A phenylalanine sat on a helix of our target, with acidic side chains on either side of it and a leucine one turn away. That patch belonged to an HPt domain-containing protein from diatoms, the Bacillariophyta, and facing it was a minibinder of 92 residues.

The target's sequence was this: MSTQVIDWDEAMQQCGEDEEFLRELLGDLRDETNTQMAKMEEVIRNPTGSPFVELHRAAHVIKGAASNLMCSQLRDTALALESAATSAANAPDGATNPAVIDTVKAKFEELKNAVCLYNAHLTSLNV

The binder began as this: MSEEELEELLKKLGVEDVKAGGEDSGEDEVEYGFEWFAKRLLRLRERYPHHSNIVDSFVDQLIEAYEENPDDIDLEELRELQRATMKELRSQ

A model of the two together, with the target as the first chain:
């Protein structure tokens, strides 16, 4: 049994049983998530300035949007990355500490997997 | 949704967000929950342009809940308000 990508019954209730509206919102979440993922991949590839702050901000956006649409896996993996990025930003040597960097990257990969599942699910819904 | 539209709605709701100084204040918009509902409100006004009074009633209830207990926002209560509002909009 696959993990439920969207709590559909609750999402429909939050949209007043307006499936067309829910489908619009799900597409918006996909677009926003893909945008934030591209930003994070660039930050990881070319870290400049405050990369952990940038990762935190991007993860925060995904977390909020996913929570509003009852997409708990997206929410939880985004929260985990946001938390790891915040801790890394606050660590005195986080930018050069391999264990801190590896933790943040591991949470990013978990989020990336959740995004892939979400996108595949929307494809199956013809969204 | 643009950050400008979100910031304007949050200002209308009386919520100060992450722009506070170097402390960890306000960065937890998820703890307040208003960002999620603010974006939904903008979409609702667009989708139900002839029933904006119902959406505005939801806004008033969000503001009232915030003013009553700004440090302890019950996200489940906000979701119940959103469900009730959507039910009312759909019954029109």
């Amino acid at each position: 049994m696959s993990t439920q990508v969207i709590d559909w019954d609750e999402a429909m209730q939050q949209c007043g049983e307006d499936e067309e509206f829910l489908r619009e919102l799900l597409g918006d979440l996909r677009d926003e998530t893909n945008t934030q993922m591209a930003k994070m991949e660039e930050v990881i590839r070319n870290p400049t300035g405050s990369p952990f702050v940038e990762l935190h901000r991007a993860a925060h956006v995904i977390k909020g949007a996913a929570s509003n649409l009852m997409c708990s896996q997206l929410r939880d993996t985004a929260l985990a990355l946001e938390s790891a990025a915040t801790s890394a930003a606050n660590a005195p040597d986080g930018a050069t500490n391999p264990a801190v960097i590896d933790t943040v990257k591991a949470k990013f990969e978990e989020l990336k997997n959740a995004v892939c599942l979400y996108n595949a699910h929307l494809t199956s819904l013809n969204v | 949704m643009s950050e400008e539209e979100l910031e304007e709605l949050l200002k209308k709701l009386g919520v100060e967000d992450v722009k506070a100084g170097g402390e960890d204040s306000g960065e937890d918009e998820v703890e307040y929950g208003f960002e999620w509902f603010a974006k939904r409100l903008l979409r609702l006004r667009e989708r139900y342009p002839h029933h904006s009074n119902i959406v505005d009633s939801f806004v008033d209830q969000l503001i009232e809940a915030y003013e009553e207990n700004p440090d302890d926002i019950d996200l489940e209560e906000l979701r119940e308000l959103q469900r009730a509002t959507m039910k009312e909009l759909r019954s029109q």

Every structure and every change in binding that follows came from a computer model's assessment of the interface, and none was measured.

Our phenylalanine was the target's F21, and its acidic neighbours were D18, E20, E24 and D28. The binder laid its second helix across this patch, its fourth helix beside target Q14 through G16, and a loop near target H56 and H60. Each trial made one or more swaps in the best binder so far, which I'll call the parent.

The first trial was R83→A, in the fourth helix, where the arginine formed a salt bridge with target E10 and rested against Q13. Predicted binding was reduced. The variant could not be placed reliably, so I can only infer that alanine was too short to replace those contacts.

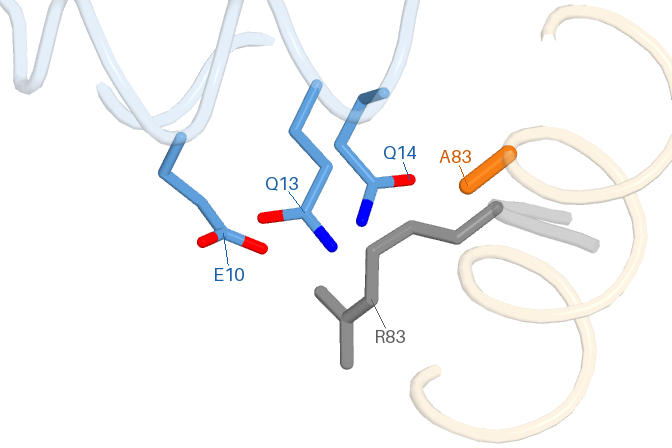
R83→A, with the old side chain in gray, the new one in orange, and target E10, Q13 and Q14 in blue. These views use one predicted model apiece and draw its polar contacts as dashes; the text counts only contacts that most of the models share.

The second trial paired E27→S with R47→Q. The loop glutamate only grazed target H56, while R47, on the second helix, lay against target F21 and formed salt bridges with D18, E20 and E24. The pair reduced predicted binding and left no trustworthy pose. Losing a positive charge among those acids seemed the likelier cause, though the swaps were not separated.

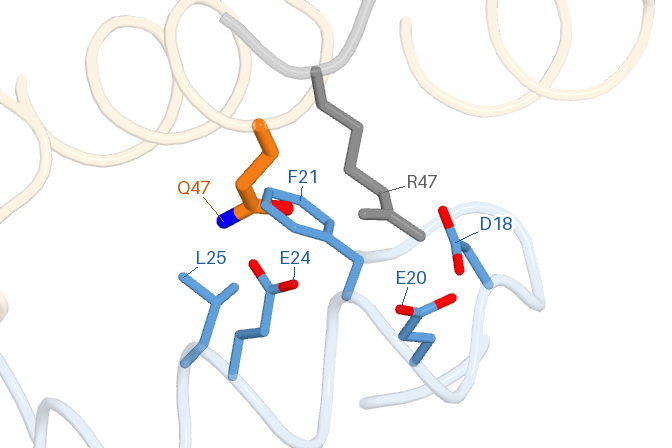
R47→Q, overlaid on the parent's pose, near target D18, E20, F21 and E24.

Next came R79→H, Q82→M and M86→L, all in the fourth helix. R79 hydrogen-bonded to target Q14 and S67, Q82 also bonded to Q14, and M86 covered target C15, G16 and F21. Predicted binding was reduced, and the binder's position became uncertain. Disturbing the bonds around Q14 may have mattered, but no single swap could be blamed.

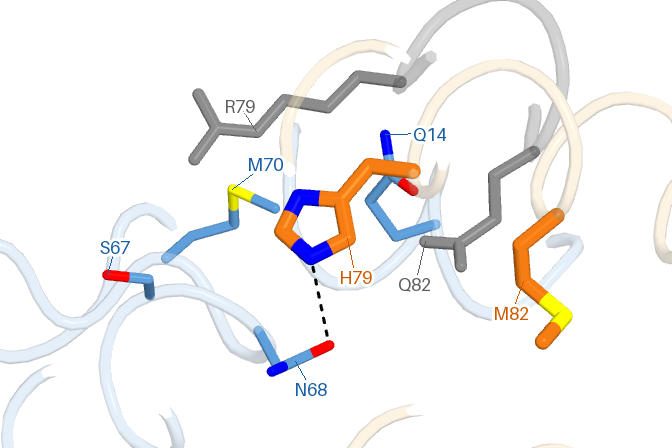
R79→H and Q82→M beside target Q14, S67, N68 and M70.

The fourth trial made R47→V alone, replacing the arginine that reached across target F21 to the acids. This reduced predicted binding, with no dependable pose. Valine, short and uncharged, presumably supplied neither the reach nor the charge pairing.

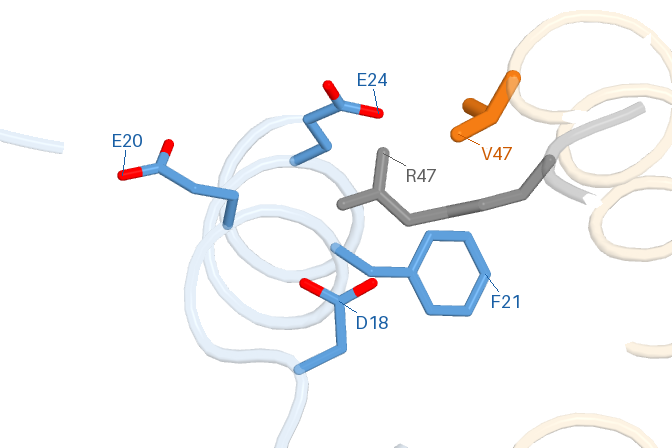
R47→V facing target D18, E20, F21 and E24.

The fifth combined R40→E with R47→L. R47 had its salt bridges, and R40, on the same helix, touched target F21 and L25 and hydrogen-bonded to Q14 and N68. Again predicted binding was reduced. No convincing complex emerged, plausibly because the swaps removed positive charge and brought a carboxylate toward an acidic surface.

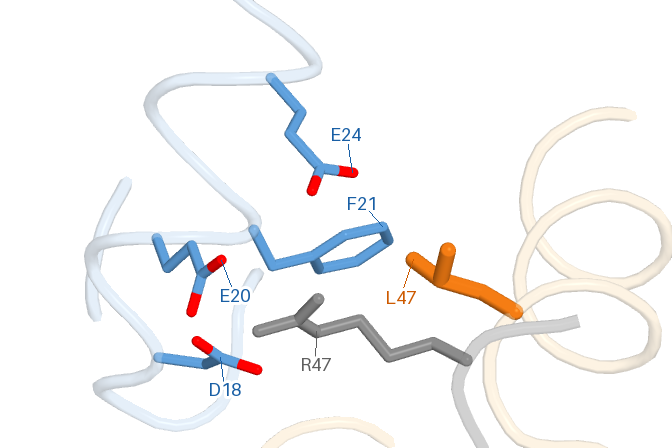
R47→L, overlaid on the parent's pose, with target D18, E20, F21 and E24.

Then came E29→T and R83→D. Binder E29 brushed target H60, and R83 paired with target E10. The result was reduced predicted binding and an unresolved pose. An aspartate might have repelled E10, although the loop swap could also have contributed.

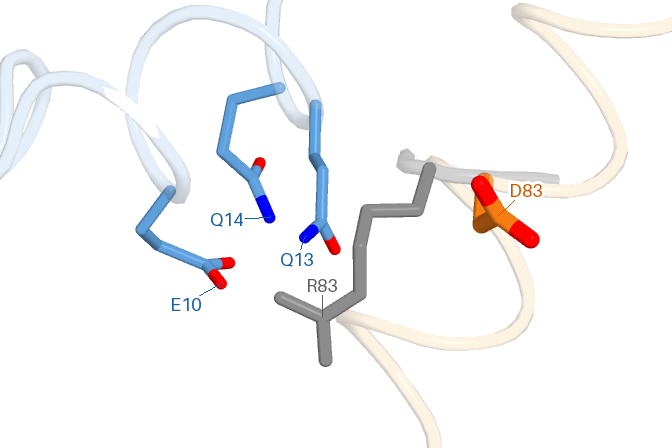
R83→D, overlaid on the parent's pose, near target E10, Q13 and Q14.

The seventh trial made D28→K and R40→I. The binder's D28, in the loop, had no lasting partner, while R40 lay on target F21 and L25 and bonded to Q14 and N68. Predicted binding was improved, and both swaps entered the parent. I40 settled against target L25, binder W36 gained a hydrogen bond to target N68, and K28 found no steady contact. A compact hydrophobic residue probably suited the leucine surface, though the loop's added positive charge might have helped from a distance.

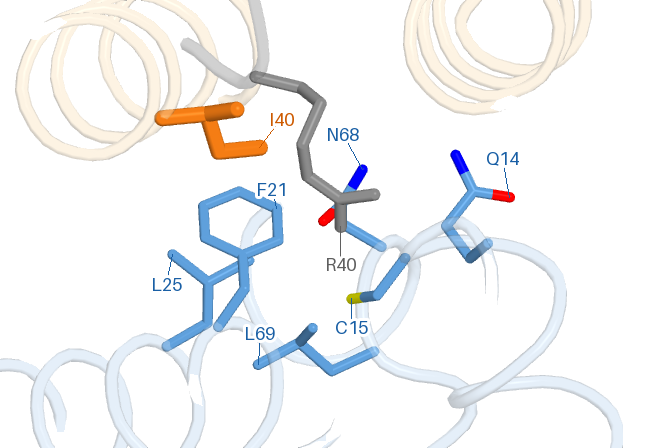
R40→I among target Q14, F21, L25 and N68.

That parent received W36→R, Y48→N and R90→H. Besides bonding to N68, the second-helix tryptophan nestled among target D28, L29, A65 and L69. Loop residue Y48 hydrogen-bonded to target D18, and R90, late in the fourth helix, paired with D18 and bonded to the target's G16 backbone. Together the swaps reduced predicted binding. R36 touched only A65 and N68, N48 lost contact, and H90 scarcely reached G16. Binder K39 also lost its salt bridge to target E32, so the losses were too scattered to assign.

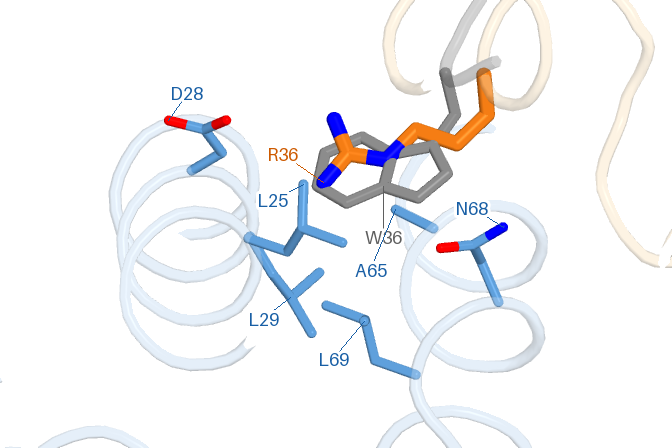
W36→R beside target D28, L29, A65, N68 and L69.

The ninth trial was R43→F with R47→S. R43 leaned on target E24 and formed a salt bridge with target D28, one helical turn from R47 and its acidic partners. Predicted binding was greatly reduced, and no pose could be trusted. The second helix had probably lost the charges that matched the target's acidic stripe.

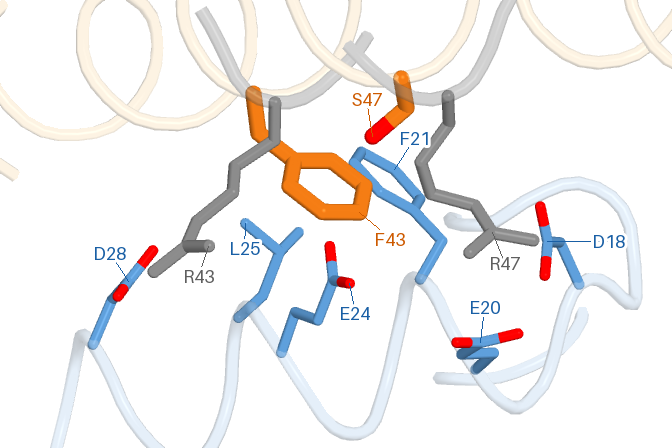
R43→F and R47→S, overlaid on the parent's pose, along target D18, E20, F21, E24 and D28.

In the tenth, W36→K and W47 replaced the ring beside target L29 and A65 and the arginine over target F21, the latter swap being R47→W. This sharply reduced predicted binding, leaving the placement uncertain. My reading is a double mismatch, with a charge in a largely hydrophobic hollow and a bulky ring among acids.

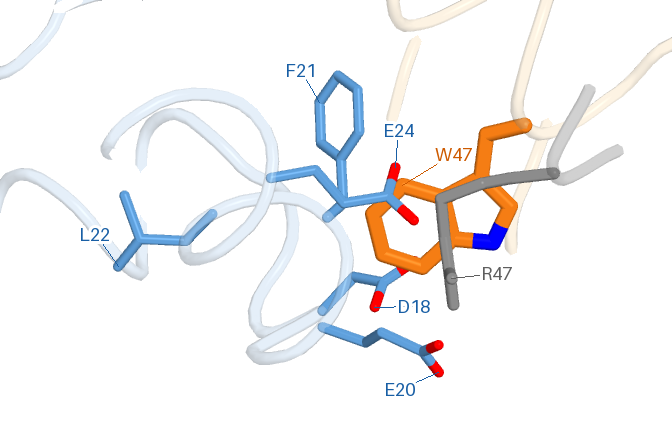
R47→W, overlaid on the parent's pose, against target D18, E20, F21 and E24.

The eleventh trial, R47→S with R90→Y, changed both arginines that paired with target D18. Predicted binding was again much reduced. There was no reliable structure to inspect, but neutral hydroxyl groups were probably poor substitutes for the charge at this end of the site.

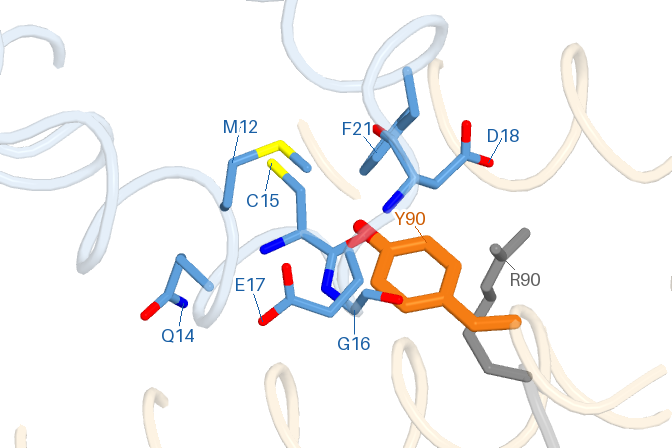
R90→Y, overlaid on the parent's pose, near target G16, E17 and D18.

The twelfth changed the same partners of target D18 through R47→Y and R90→L. Predicted binding was strongly reduced. Y47 still lay on target F21 and hydrogen-bonded to E20, and L90 touched target G16, but their salt bridges and the bond to G16 were gone. Covering the surface was apparently not enough.

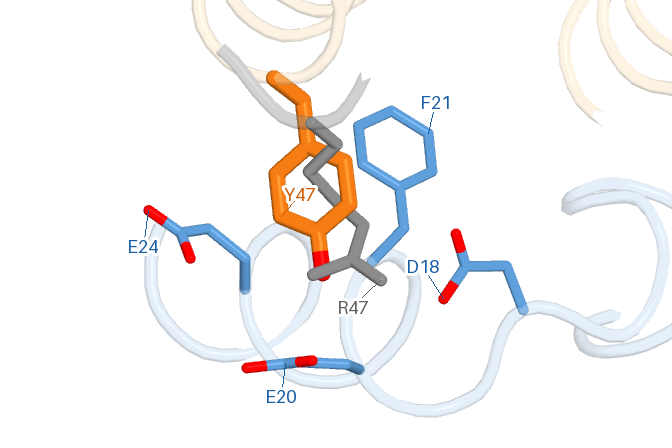
R47→Y beside target D18, E20, F21 and E24.

Next were V30→Q, Q82→Y and M86→T. Binder V30 skimmed target H60, Q82 hydrogen-bonded to target N68 and to the side chain and backbone of Q14, and M86 lay across target C15, G16 and F21. The combination greatly reduced predicted binding and gave no credible pose. It may have disrupted polar and hydrophobic contacts at once.

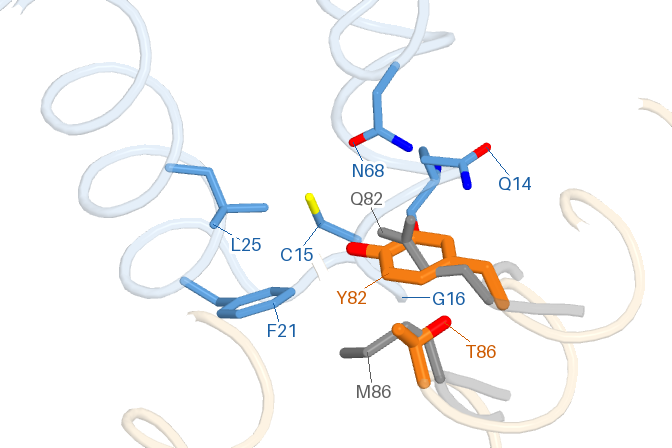
Q82→Y and M86→T, overlaid on the parent's pose, with target Q14, C15, G16, F21 and N68.

The fourteenth trial joined W36→R to R90→S, replacing the ring near target L29 and L69 and the arginine that held target G16 and D18. Predicted binding was reduced. R36 bonded to the backbone of target L25 and touched A65, while S90 hardly met G16. The new bond apparently did not repay the lost packing and the lost contacts at position 90.

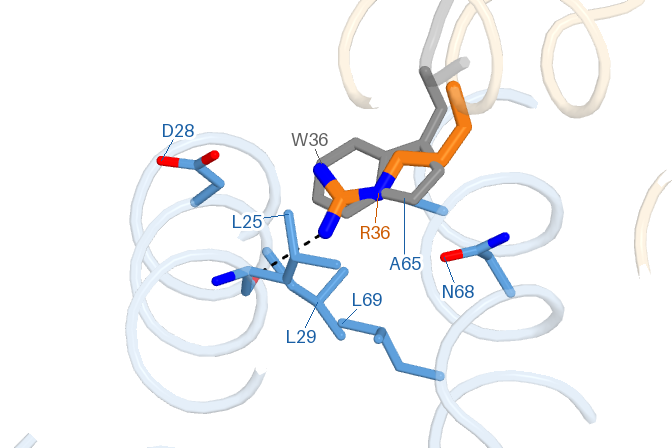
W36→R among target L25, L29, A65 and L69.

The fifteenth tested Q82→Y by itself, at the glutamine linking target Q14 and N68. Predicted binding was greatly reduced, with no settled pose. This swap was therefore sufficient for a large loss without its earlier companions. A glutamine amide can both donate and accept hydrogen bonds, and a rigid, bulky tyrosine probably could not reproduce that arrangement.

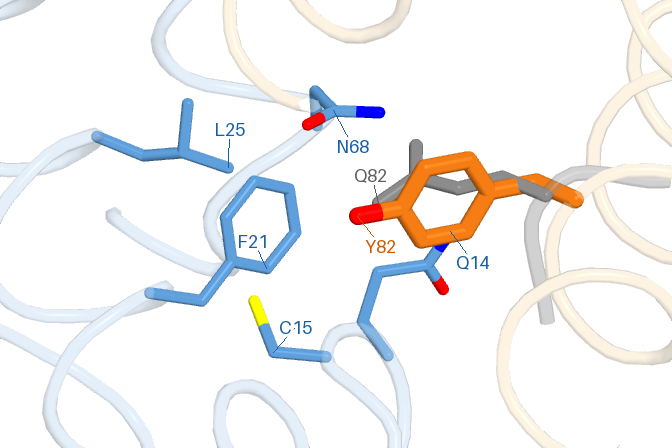
Q82→Y, overlaid on the parent's pose, near target Q14 and N68.

The sixteenth made V18→E and Y32→A. Binder V18, in the first helix, had no regular contact with the target, while loop residue Y32 leaned on target V61 and bonded through its backbone to H60. This improved predicted binding, and both swaps were kept. A32 retained the backbone bond and now rested against H60. Binder F37 and R79 gained contacts with target N68, although W36 lost its bond there and R47 its bridge to target E24. The smaller residue may have let the loop seat better, but a contribution from E18, still without a partner, could not be excluded.

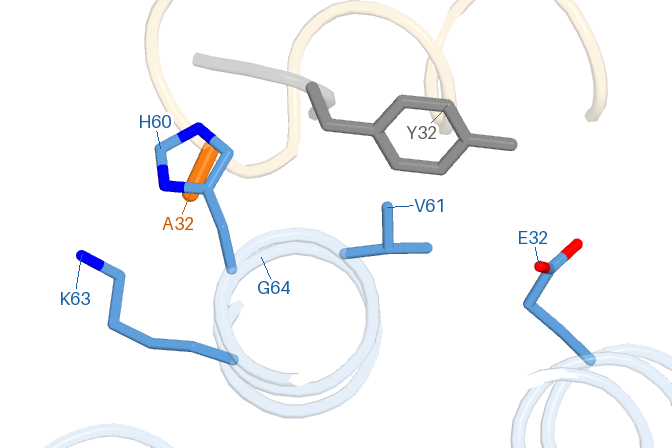
Y32→A near target H60, V61, K63 and G64.

Then came E29→D and R90→W. In this parent, E29 hydrogen-bonded to target H56 and lay against H60, while R90 bonded to the target's G16 backbone and touched D18. Predicted binding was sharply reduced. D29 held no steady contact, W90 only grazed G16, and the recent gains at target N68 disappeared. Aspartate was perhaps too short and tryptophan poorly shaped for the backbone bond, and either could have driven the loss.

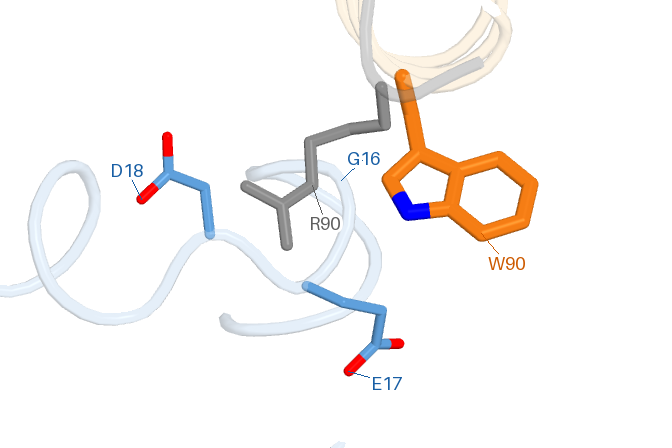
R90→W beside target G16, E17 and D18.

The eighteenth trial made only R90→Q, at that same arginine beside target G16 and D18. Predicted binding was improved, and this became the parent. Glutamine kept the G16 backbone bond, and binder R47 regained its bridge to target E24, though Y48 lost its bond to D18. Position 90 thus seemed to need a well-placed hydrogen-bond donor more than a charge. None of the other replacements there had shown that bond.

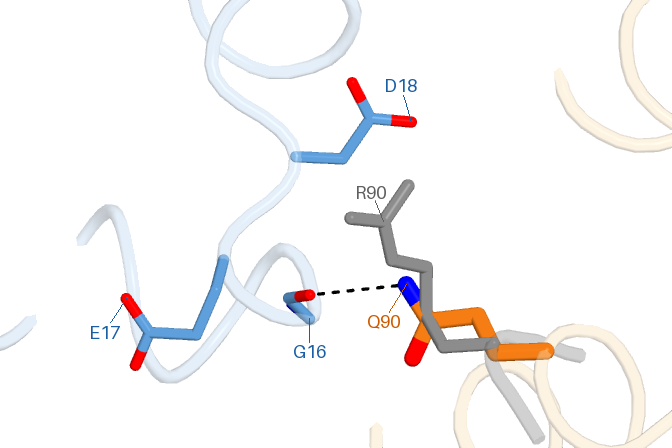
R90→Q beside target G16, E17 and D18.

The nineteenth brought E31→P, W36→F and L81→K. Loop residue E31 lightly touched target H60, W36 lay among target D28, L29, A65, N68 and L69, and L81, in the fourth helix, had no steady partner. The swaps improved predicted binding and were carried forward. F36 kept the tryptophan's neighbours except N68, which binder I40 now touched. Binder R43 gained contact with target L25, while both it and R47 lost their bridges to E24. P31 and K81 made no new contacts. The smaller ring may have fitted better, or proline may have stiffened the loop, but the contacts did not decide the matter.

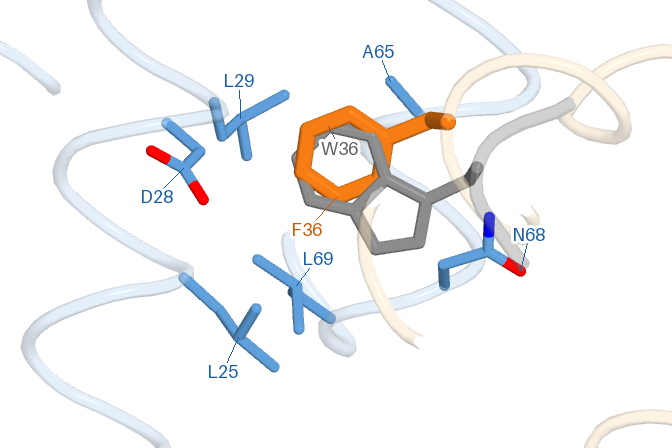
W36→F among target D28, L29, A65, N68 and L69.

That design was the best overall, with predicted binding greatly improved over the start. It carried V18→E, D28→K, E31→P, Y32→A, W36→F, R40→I, L81→K and R90→Q.

Its sequence was this: MSEEELEELLKKLGVEDEKAGGEDSGEKEVPAGFEFFAKILLRLRERYPHHSNIVDSFVDQLIEAYEENPDDIDLEELREKQRATMKELQSQ

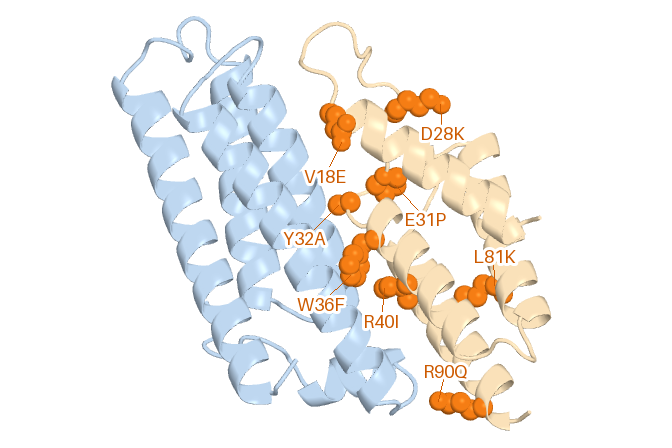
The final complex, with the target in pale blue, the binder in pale orange, and side chains changed from the start as orange spheres.

So what did this target want from a binder? The predictions favored a second helix with a hydrophobic strip beside a positive one. An aromatic ring at binder position 36 met target L29, A65 and L69, while aliphatic I40 and L44 covered target L25 and F21. Alongside them, binder K39, R43 and R47 paired with the target's acids. The evidence was strongest for R47, since every design that replaced it had reduced predicted binding, whereas K39 and L44 were never varied.

On the fourth helix, the predictions favored Q82 and the arginines at 79 and 83 around target Q14, a flexible hydrophobic M86 against target F21, and glutamine at 90 for the target's G16 backbone. In the loop, the preferred design had glutamate at 29 reaching target H56, a small residue at 32, and backbone bonds to target H60 and N68, although those side chains were never tested singly.

The predictions argued against tyrosine at binder position 82, alanine at 83 and uncharged residues at 47. Less directly, they also disfavored a positive charge at 36 and side chains at 90 that gave up the backbone bond. Around the phenylalanine where we began, they favored covering the ring with hydrophobic groups while keeping long, positive side chains on the acids beside it.